Designing a nanobody against Streptomyces SsgA

How can a binder cover exposed leucine and phenylalanine side chains while accommodating the charged and polar groups around them? That is the problem posed by this largely helical site on SsgA, a sporulation and cell division protein. All structures and binding effects here are computed, and none has been measured.

Target sequence: MPQHPVAPLPAPRVLTRPMAMELLTPDVAVRIDTTVGYDSRDPHALSIAFHLLGEDTVVWRVDREMILTGSLQPAGDGEVRLRPAPDGGLLLRLGRAGQRAVVRCEQEALGRFVRDTFVLVPQGTEERHIDWGPLLASLRR

Starting nanobody: QVQLVESGGALVQPGGSLRLSCAASGFTFSSYDMRWYRQAPGKEREWVAGMLPGGFFSSYEDSVKGRFTISRDDARNTVYLQMNSLKPEDTAVYYCNVNIRREYWGQGTQVTVSS

Modelled complex:
Amino acid sequence: MPQHPVAPLPAPRVLTRPMAMELLTPDVAVRIDTTVGYDSRDPHALSIAFHLLGEDTVVWRVDREMILTGSLQPAGDGEVRLRPAPDGGLLLRLGRAGQRAVVRCEQEALGRFVRDTFVLVPQGTEERHIDWGPLLASLRR
Amino acid sequence: QVQLVESGGALVQPGGSLRLSCAASGFTFSSYDMRWYRQAPGKEREWVAGMLPGGFFSSYEDSVKGRFTISRDDARNTVYLQMNSLKPEDTAVYYCNVNIRREYWGQGTQVTVSS
């Protein structure tokens, strides 16, 4: 897919924010620390890093618009599903068959982070931040 | 006491327009997502549209995109649904909804689209 003249990519922008969430088990809700991140080079997605006991970190990539939609009504399928919690929070169901987790977070906190990502990369401008160079280079080899 | 009261439902011809209102009270309206649902006879209630606080973001069920517009007036504690290009398939009771530790519903307003 040839590209005509390529404008210079905007400088990368990165946001990170610590955020506490709750891992829901059948018996209890367990507080879990996370880092929510956004990198304009991957403009459609947030990263959610779950900091587990013993130095383990599990990172999930979640579409930033799906988070907003999931605040209003159930959204997603497969590995990532979001929906409003009965108590007014946001529920994230993560994983595939054999290993699934349900995490609750404060909708306002995550929603505010998502809003901040739209300040950096406004909705509808995401393609300006995507570097097609690696794909084009791989095609030449 | 959370209360939601829908109004504006009517009988309209296909292609017509209608604006629904939902007056809310008993909570800090500006702090919550507001949603519209509908239920056609013999069908389950389905989500139609929703809007985040402050009107920052709205989303629509695929079948109504481009025809329906949700809006809110935080000064009047009211959420609206502007419905254009109405189709017989839009015939339903329309409900306003908010979740404040549990779901709250209005009593609904009937929209009938018939030639």

Residues are numbered sequentially along each chain, without an antibody numbering scheme. Mutations are always in the binder, and each candidate is compared with its parent, the best design up to that point.

1. What does p.Leu52Ala do in CDR2? Result: It is predicted to diminish binding sharply. Leu52 rests against the target's Leu68 and Leu72, whereas the alanine variant cannot be placed reliably. A methyl group is probably too short to maintain this hydrophobic contact.

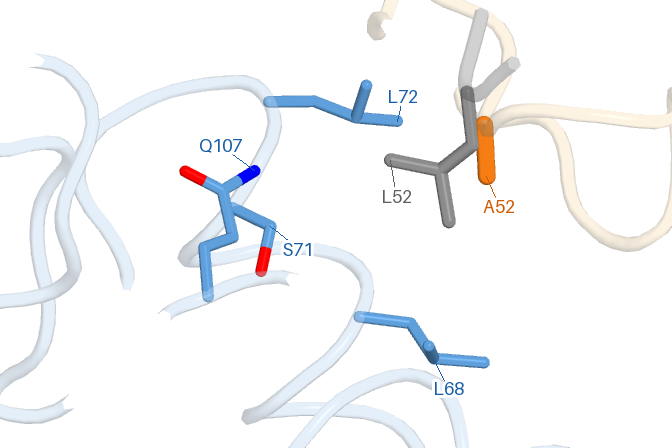
The p.Leu52Ala site near target Leu68, Ser71, Leu72 and Gln107, with the old side chain gray, the new one orange and target residues blue. In every panel, a dashed line is a polar contact in that particular model; the text goes by what most predictions agree on, which may be fewer bonds.

2. How does p.Arg102Tyr in CDR3 fare? Result: It underperforms in silico. Arg102 only grazes the target's Pro86, yet with tyrosine the binding orientation becomes uncertain. So slight a contact does not explain the loss.

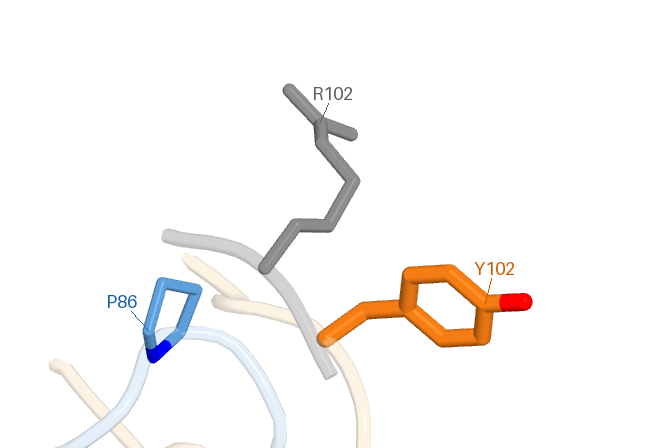
The p.Arg102Tyr site beside target Pro86.

3. What follows from p.Phe56Trp in CDR2? Result: The calculation favors it, and it becomes the parent. Both rings lie against the target's Leu68, Arg115 and Phe118. With the partners unchanged, the gain may come from the broader indole covering them more fully.

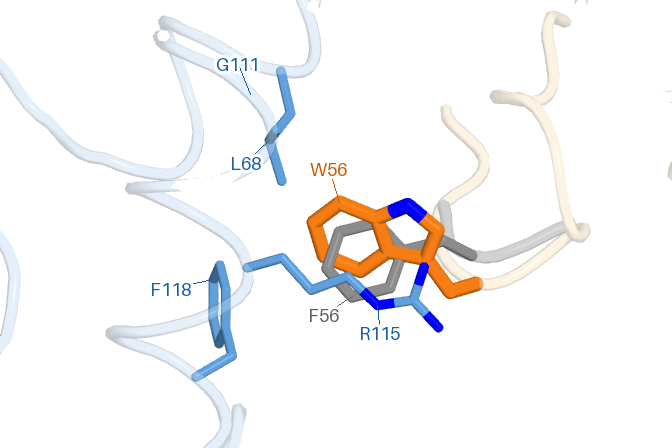
The p.Phe56Trp site with target Leu68, Gly111, Arg115 and Phe118.

4. What is the effect of p.Asp33Trp in CDR1? Result: It is strongly disfavored by the calculation. Asp33 touches the target's Leu72 and hydrogen-bonds to its Gln107; with tryptophan, no dependable complex emerges. The indole cannot replace the carboxylate as an acceptor and may be too bulky here.

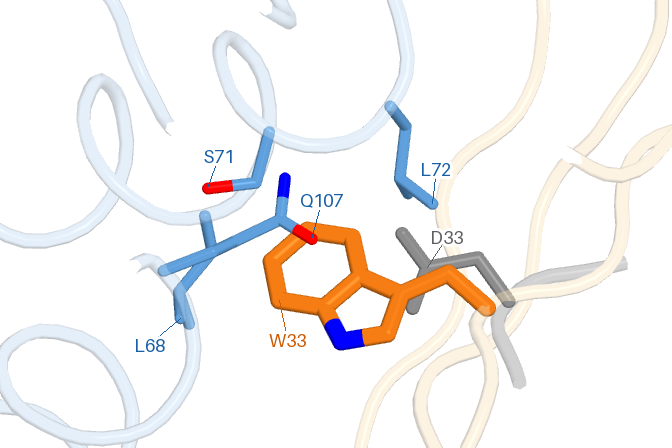
The p.Asp33Trp site with target Leu68, Ser71, Leu72 and Gln107.

5. How does p.Arg35Tyr + p.Asn99Tyr, spanning CDR1 and CDR3, compare with the parent? Result: It underperforms badly in silico. In the parent, Arg35 hydrogen-bonds to the target backbone at Ser71 and Leu72, while Asn99 brushes the target's Ala85, Pro86 and Gly88. The candidate has no well-defined placement. Lost backbone bonds or crowding by either ring could be responsible, and the two mutations cannot be separated.

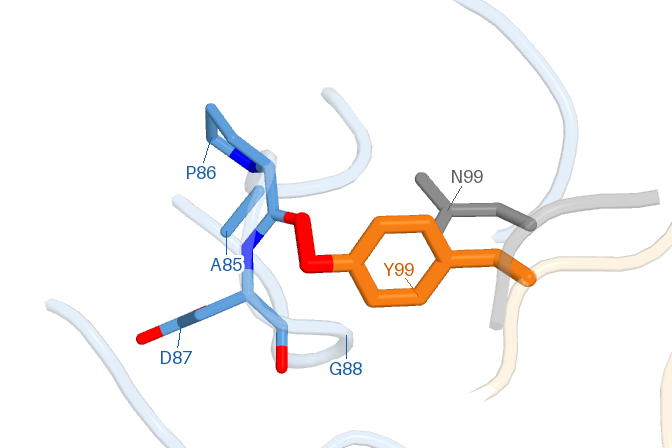
The p.Asn99Tyr site with target Ala85, Pro86, Asp87 and Gly88.

6. What about p.Arg35Met + p.Trp56Tyr? Result: Predicted binding falls steeply. Methionine cannot donate Arg35's hydrogen bonds to the target backbone, and tyrosine offers less ring surface than Trp56 to the target's Leu68, Arg115 and Phe118. The model finds no convincing arrangement, and either mutation could contribute.

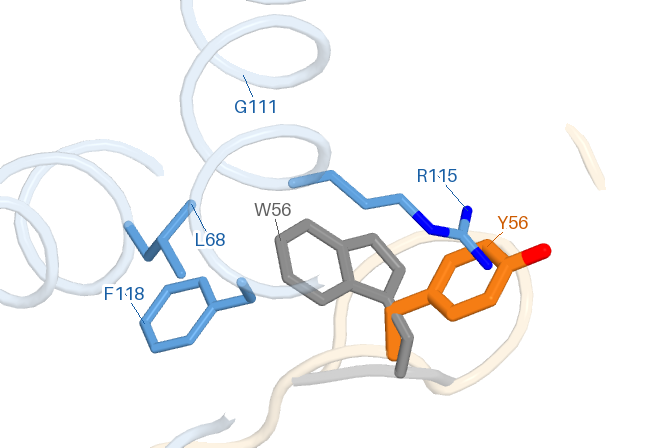
The p.Trp56Tyr site, overlaid on the parent's pose, with target Leu68, Gly111, Arg115 and Phe118.

7. What does p.Phe57Tyr do in CDR2? Result: It is predicted to boost binding and is carried forward. Phe57 contacts the target's Leu68 and Leu72. Tyrosine keeps both, adds packing against target Glu65 and Thr69, and hydrogen-bonds to Glu65. Its hydroxyl seems well suited to the polar rim of the leucine patch. Elsewhere, binder Asn99 gains a hydrogen bond to the target's Ala85 backbone, and binder Trp56 loses contact with target Phe118.

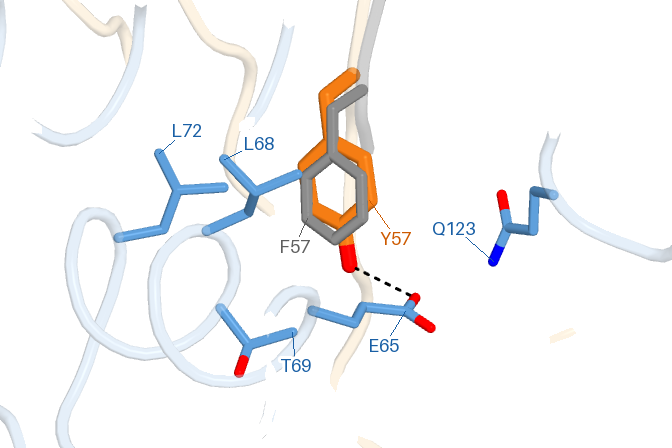
The p.Phe57Tyr site with target Glu65, Leu68, Thr69, Leu72 and Gln123.

8. How does p.Trp56Phe fare in this parent? Result: The calculation disfavors it heavily. Phenylalanine keeps tryptophan's contacts with the target's Leu68 and Arg115 and even regains Phe118. The contacts alone therefore do not explain the drop, although it agrees with the preference for the larger ring in candidate 3.

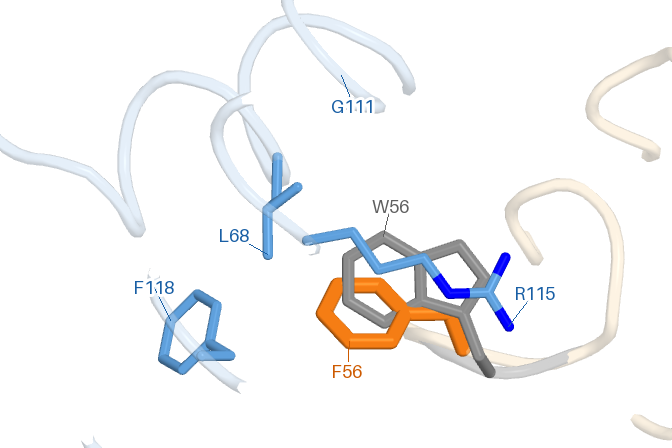
The p.Trp56Phe site with target Leu68, Gly111, Arg115 and Phe118.

9. What follows from p.Asp33Asn + p.Arg101Lys? Result: The pair outperforms the parent in silico, and both mutations are kept. Asn33 retains aspartate's contact with target Leu72 and its hydrogen bond to Gln107, and adds a bond to the target's Ser71 backbone. In CDR3, Lys101 only skims target Pro86 and Asp87, as arginine does. An amide can donate to a backbone carbonyl where a carboxylate cannot, which offers a plausible explanation, but neither mutation is tested alone.

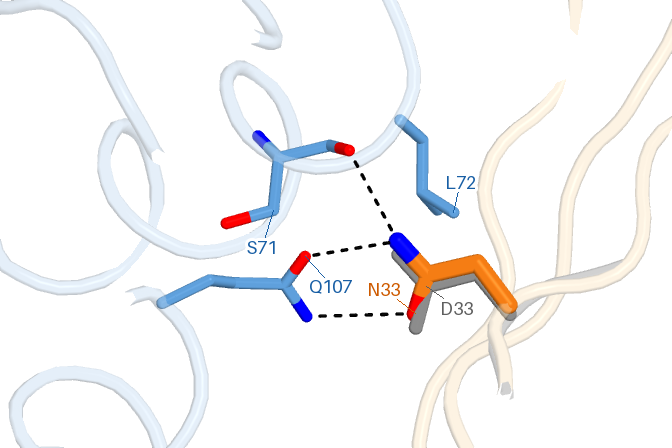
The p.Asp33Asn site with target Ser71, Leu72 and Gln107.

10. What is the effect of p.Tyr57Trp? Result: Predicted binding is about the same, so the parent stays. Tryptophan still lies against the target's Glu65 and Leu68, but gives up the Glu65 hydrogen bond and the contacts with Thr69 and Leu72. It reaches target Phe118 and Gln123 instead, which may offset those losses.

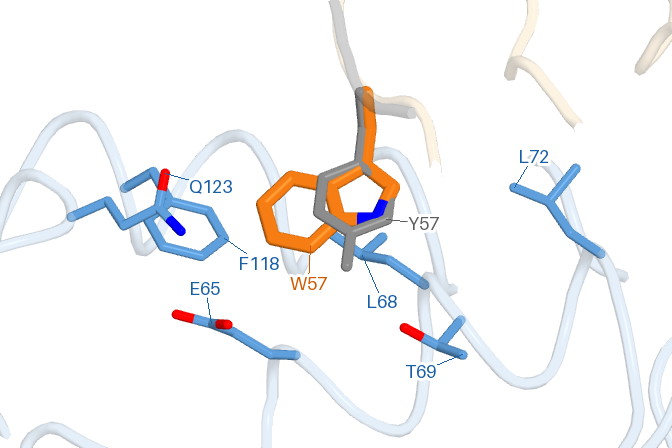
The p.Tyr57Trp site with target Glu65, Leu68, Thr69, Leu72, Phe118 and Gln123.

11. And p.Tyr57Lys? Result: It is predicted to diminish binding greatly. Tyr57 bonds to the target's Glu65 while covering Leu68, Thr69 and Leu72; the lysine variant has no reliable docking position. Although lysine could in principle pair with glutamate, a flexible charged chain is probably a poor substitute for a ring over the leucines.

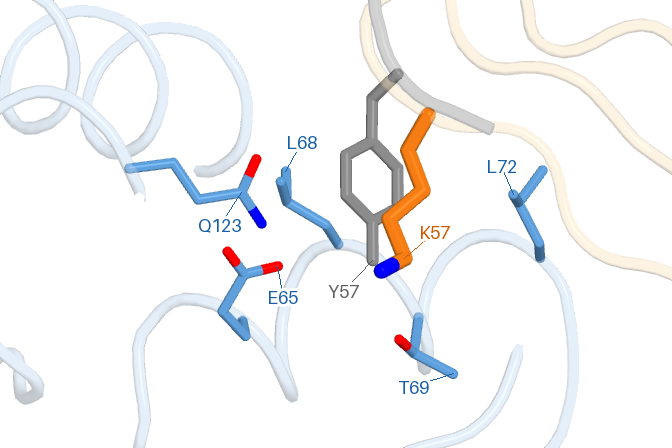
The p.Tyr57Lys site with target Glu65, Leu68, Thr69, Leu72 and Gln123.

12. What does p.Pro53Ala do in CDR2? Result: It is favored by the calculation and becomes the parent. Neither proline nor alanine makes lasting contact with the target, and binder Asn33 loses its bond to the target's Ser71 backbone. The contacts do not account for the gain; releasing proline's backbone constraint might let the loop settle more comfortably.

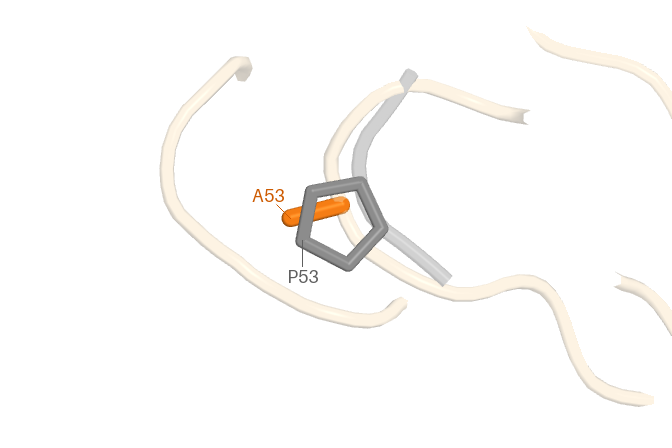
The p.Pro53Ala site, with no target residue close enough to be drawn.

13. How does p.Trp56Glu compare? Result: It underperforms by a wide margin in silico. Trp56 leans on the target's Leu68 and Arg115, whereas glutamate makes no persistent contact, even with the oppositely charged arginine. This patch appears to reward broad packing more than charge matching.

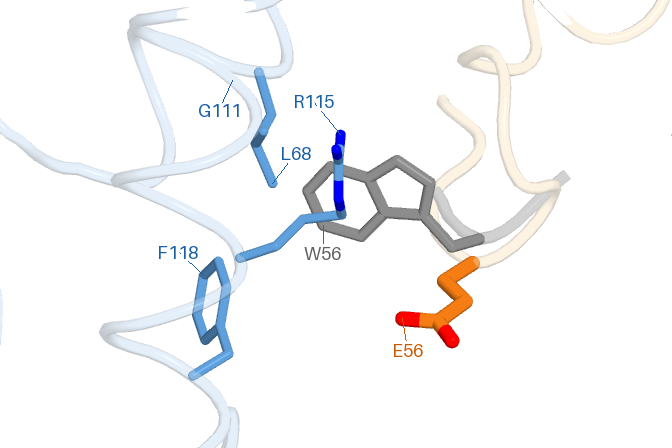
The p.Trp56Glu site with target Leu68, Gly111, Arg115 and Phe118.

14. What happens with p.Trp56Tyr alone? Result: The calculation disfavors it. Tyrosine meets the same target residues as tryptophan, Leu68 and Arg115, presumably with less coverage. The loss is milder than in candidate 6, hinting that replacing Arg35 adds to the cost there, though the parents differ.

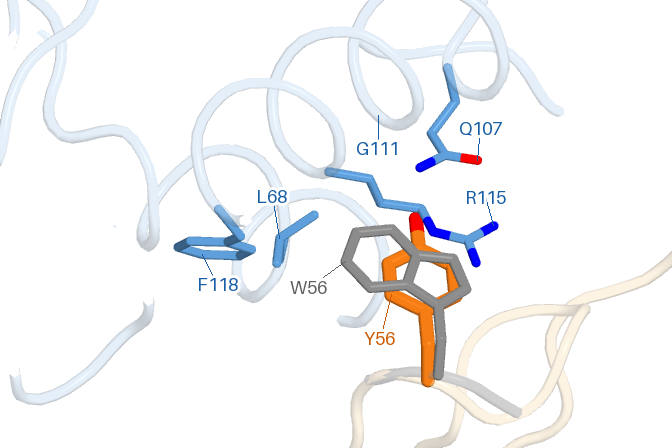
The p.Trp56Tyr site with target Leu68, Gln107, Gly111, Arg115 and Phe118.

15. What follows from p.Asn99Gln? Result: It performs about equally in silico and is not adopted. Asn99 hydrogen-bonds to the target backbone at Ala85 and Pro86. The longer glutamine keeps only the Pro86 bond but also packs against that proline, apparently an even trade.

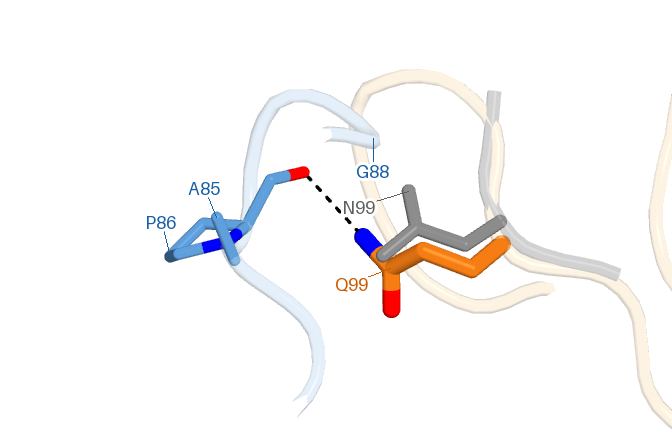
The p.Asn99Gln site with target Ala85, Pro86 and Gly88.

The best design overall is candidate 12, carrying p.Asp33Asn + p.Pro53Ala + p.Phe56Trp + p.Phe57Tyr + p.Arg101Lys. It far outperforms the starting nanobody in silico, and its interface is modelled with confidence.

Final sequence: QVQLVESGGALVQPGGSLRLSCAASGFTFSSYNMRWYRQAPGKEREWVAGMLAGGWYSSYEDSVKGRFTISRDDARNTVYLQMNSLKPEDTAVYYCNVNIKREYWGQGTQVTVSS

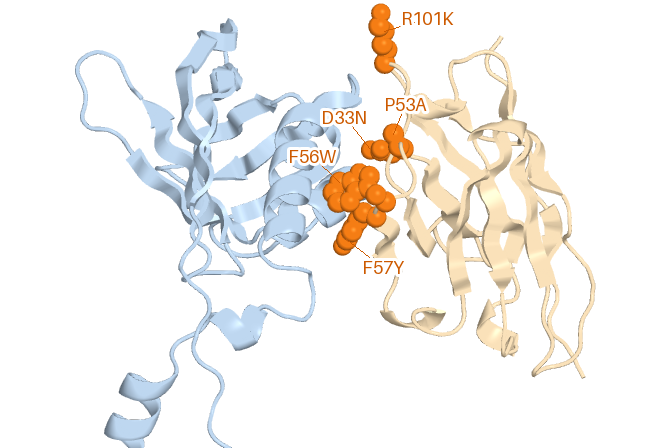
The final complex, with the target pale blue, the binder pale orange and side chains that differ from the start shown as orange spheres.

What does this target want from a binder? The predictions favor covering its Leu68 and Leu72 while supplying hydrogen bonds around them. In the final model, binder Asn33, Arg35, Leu52 and Tyr57 converge on target Leu72, and framework Trp47 rests against target Gln73. Binder position 52 does better with leucine than with alanine. Position 56 prefers tryptophan, set against target Leu68 and Arg115, to every alternative tried. Position 57 favors an aromatic ring, either tyrosine bonding to target Glu65 or tryptophan with different packing.

Among the binder's polar positions, the calculations support a small side chain at 33 and either asparagine or glutamine at 99, facing the target backbone near Pro86. Arg35, which bonds to the target's Leu72 backbone, appears worth keeping, although it is only ever replaced alongside another mutation. Alanine is favored over proline at 53 without direct contact. The predictions argue against a bulky ring at 33, tyrosine at 102, and trading the aromatics at 56 or 57 for charged side chains, even when an opposite charge lies nearby on the target.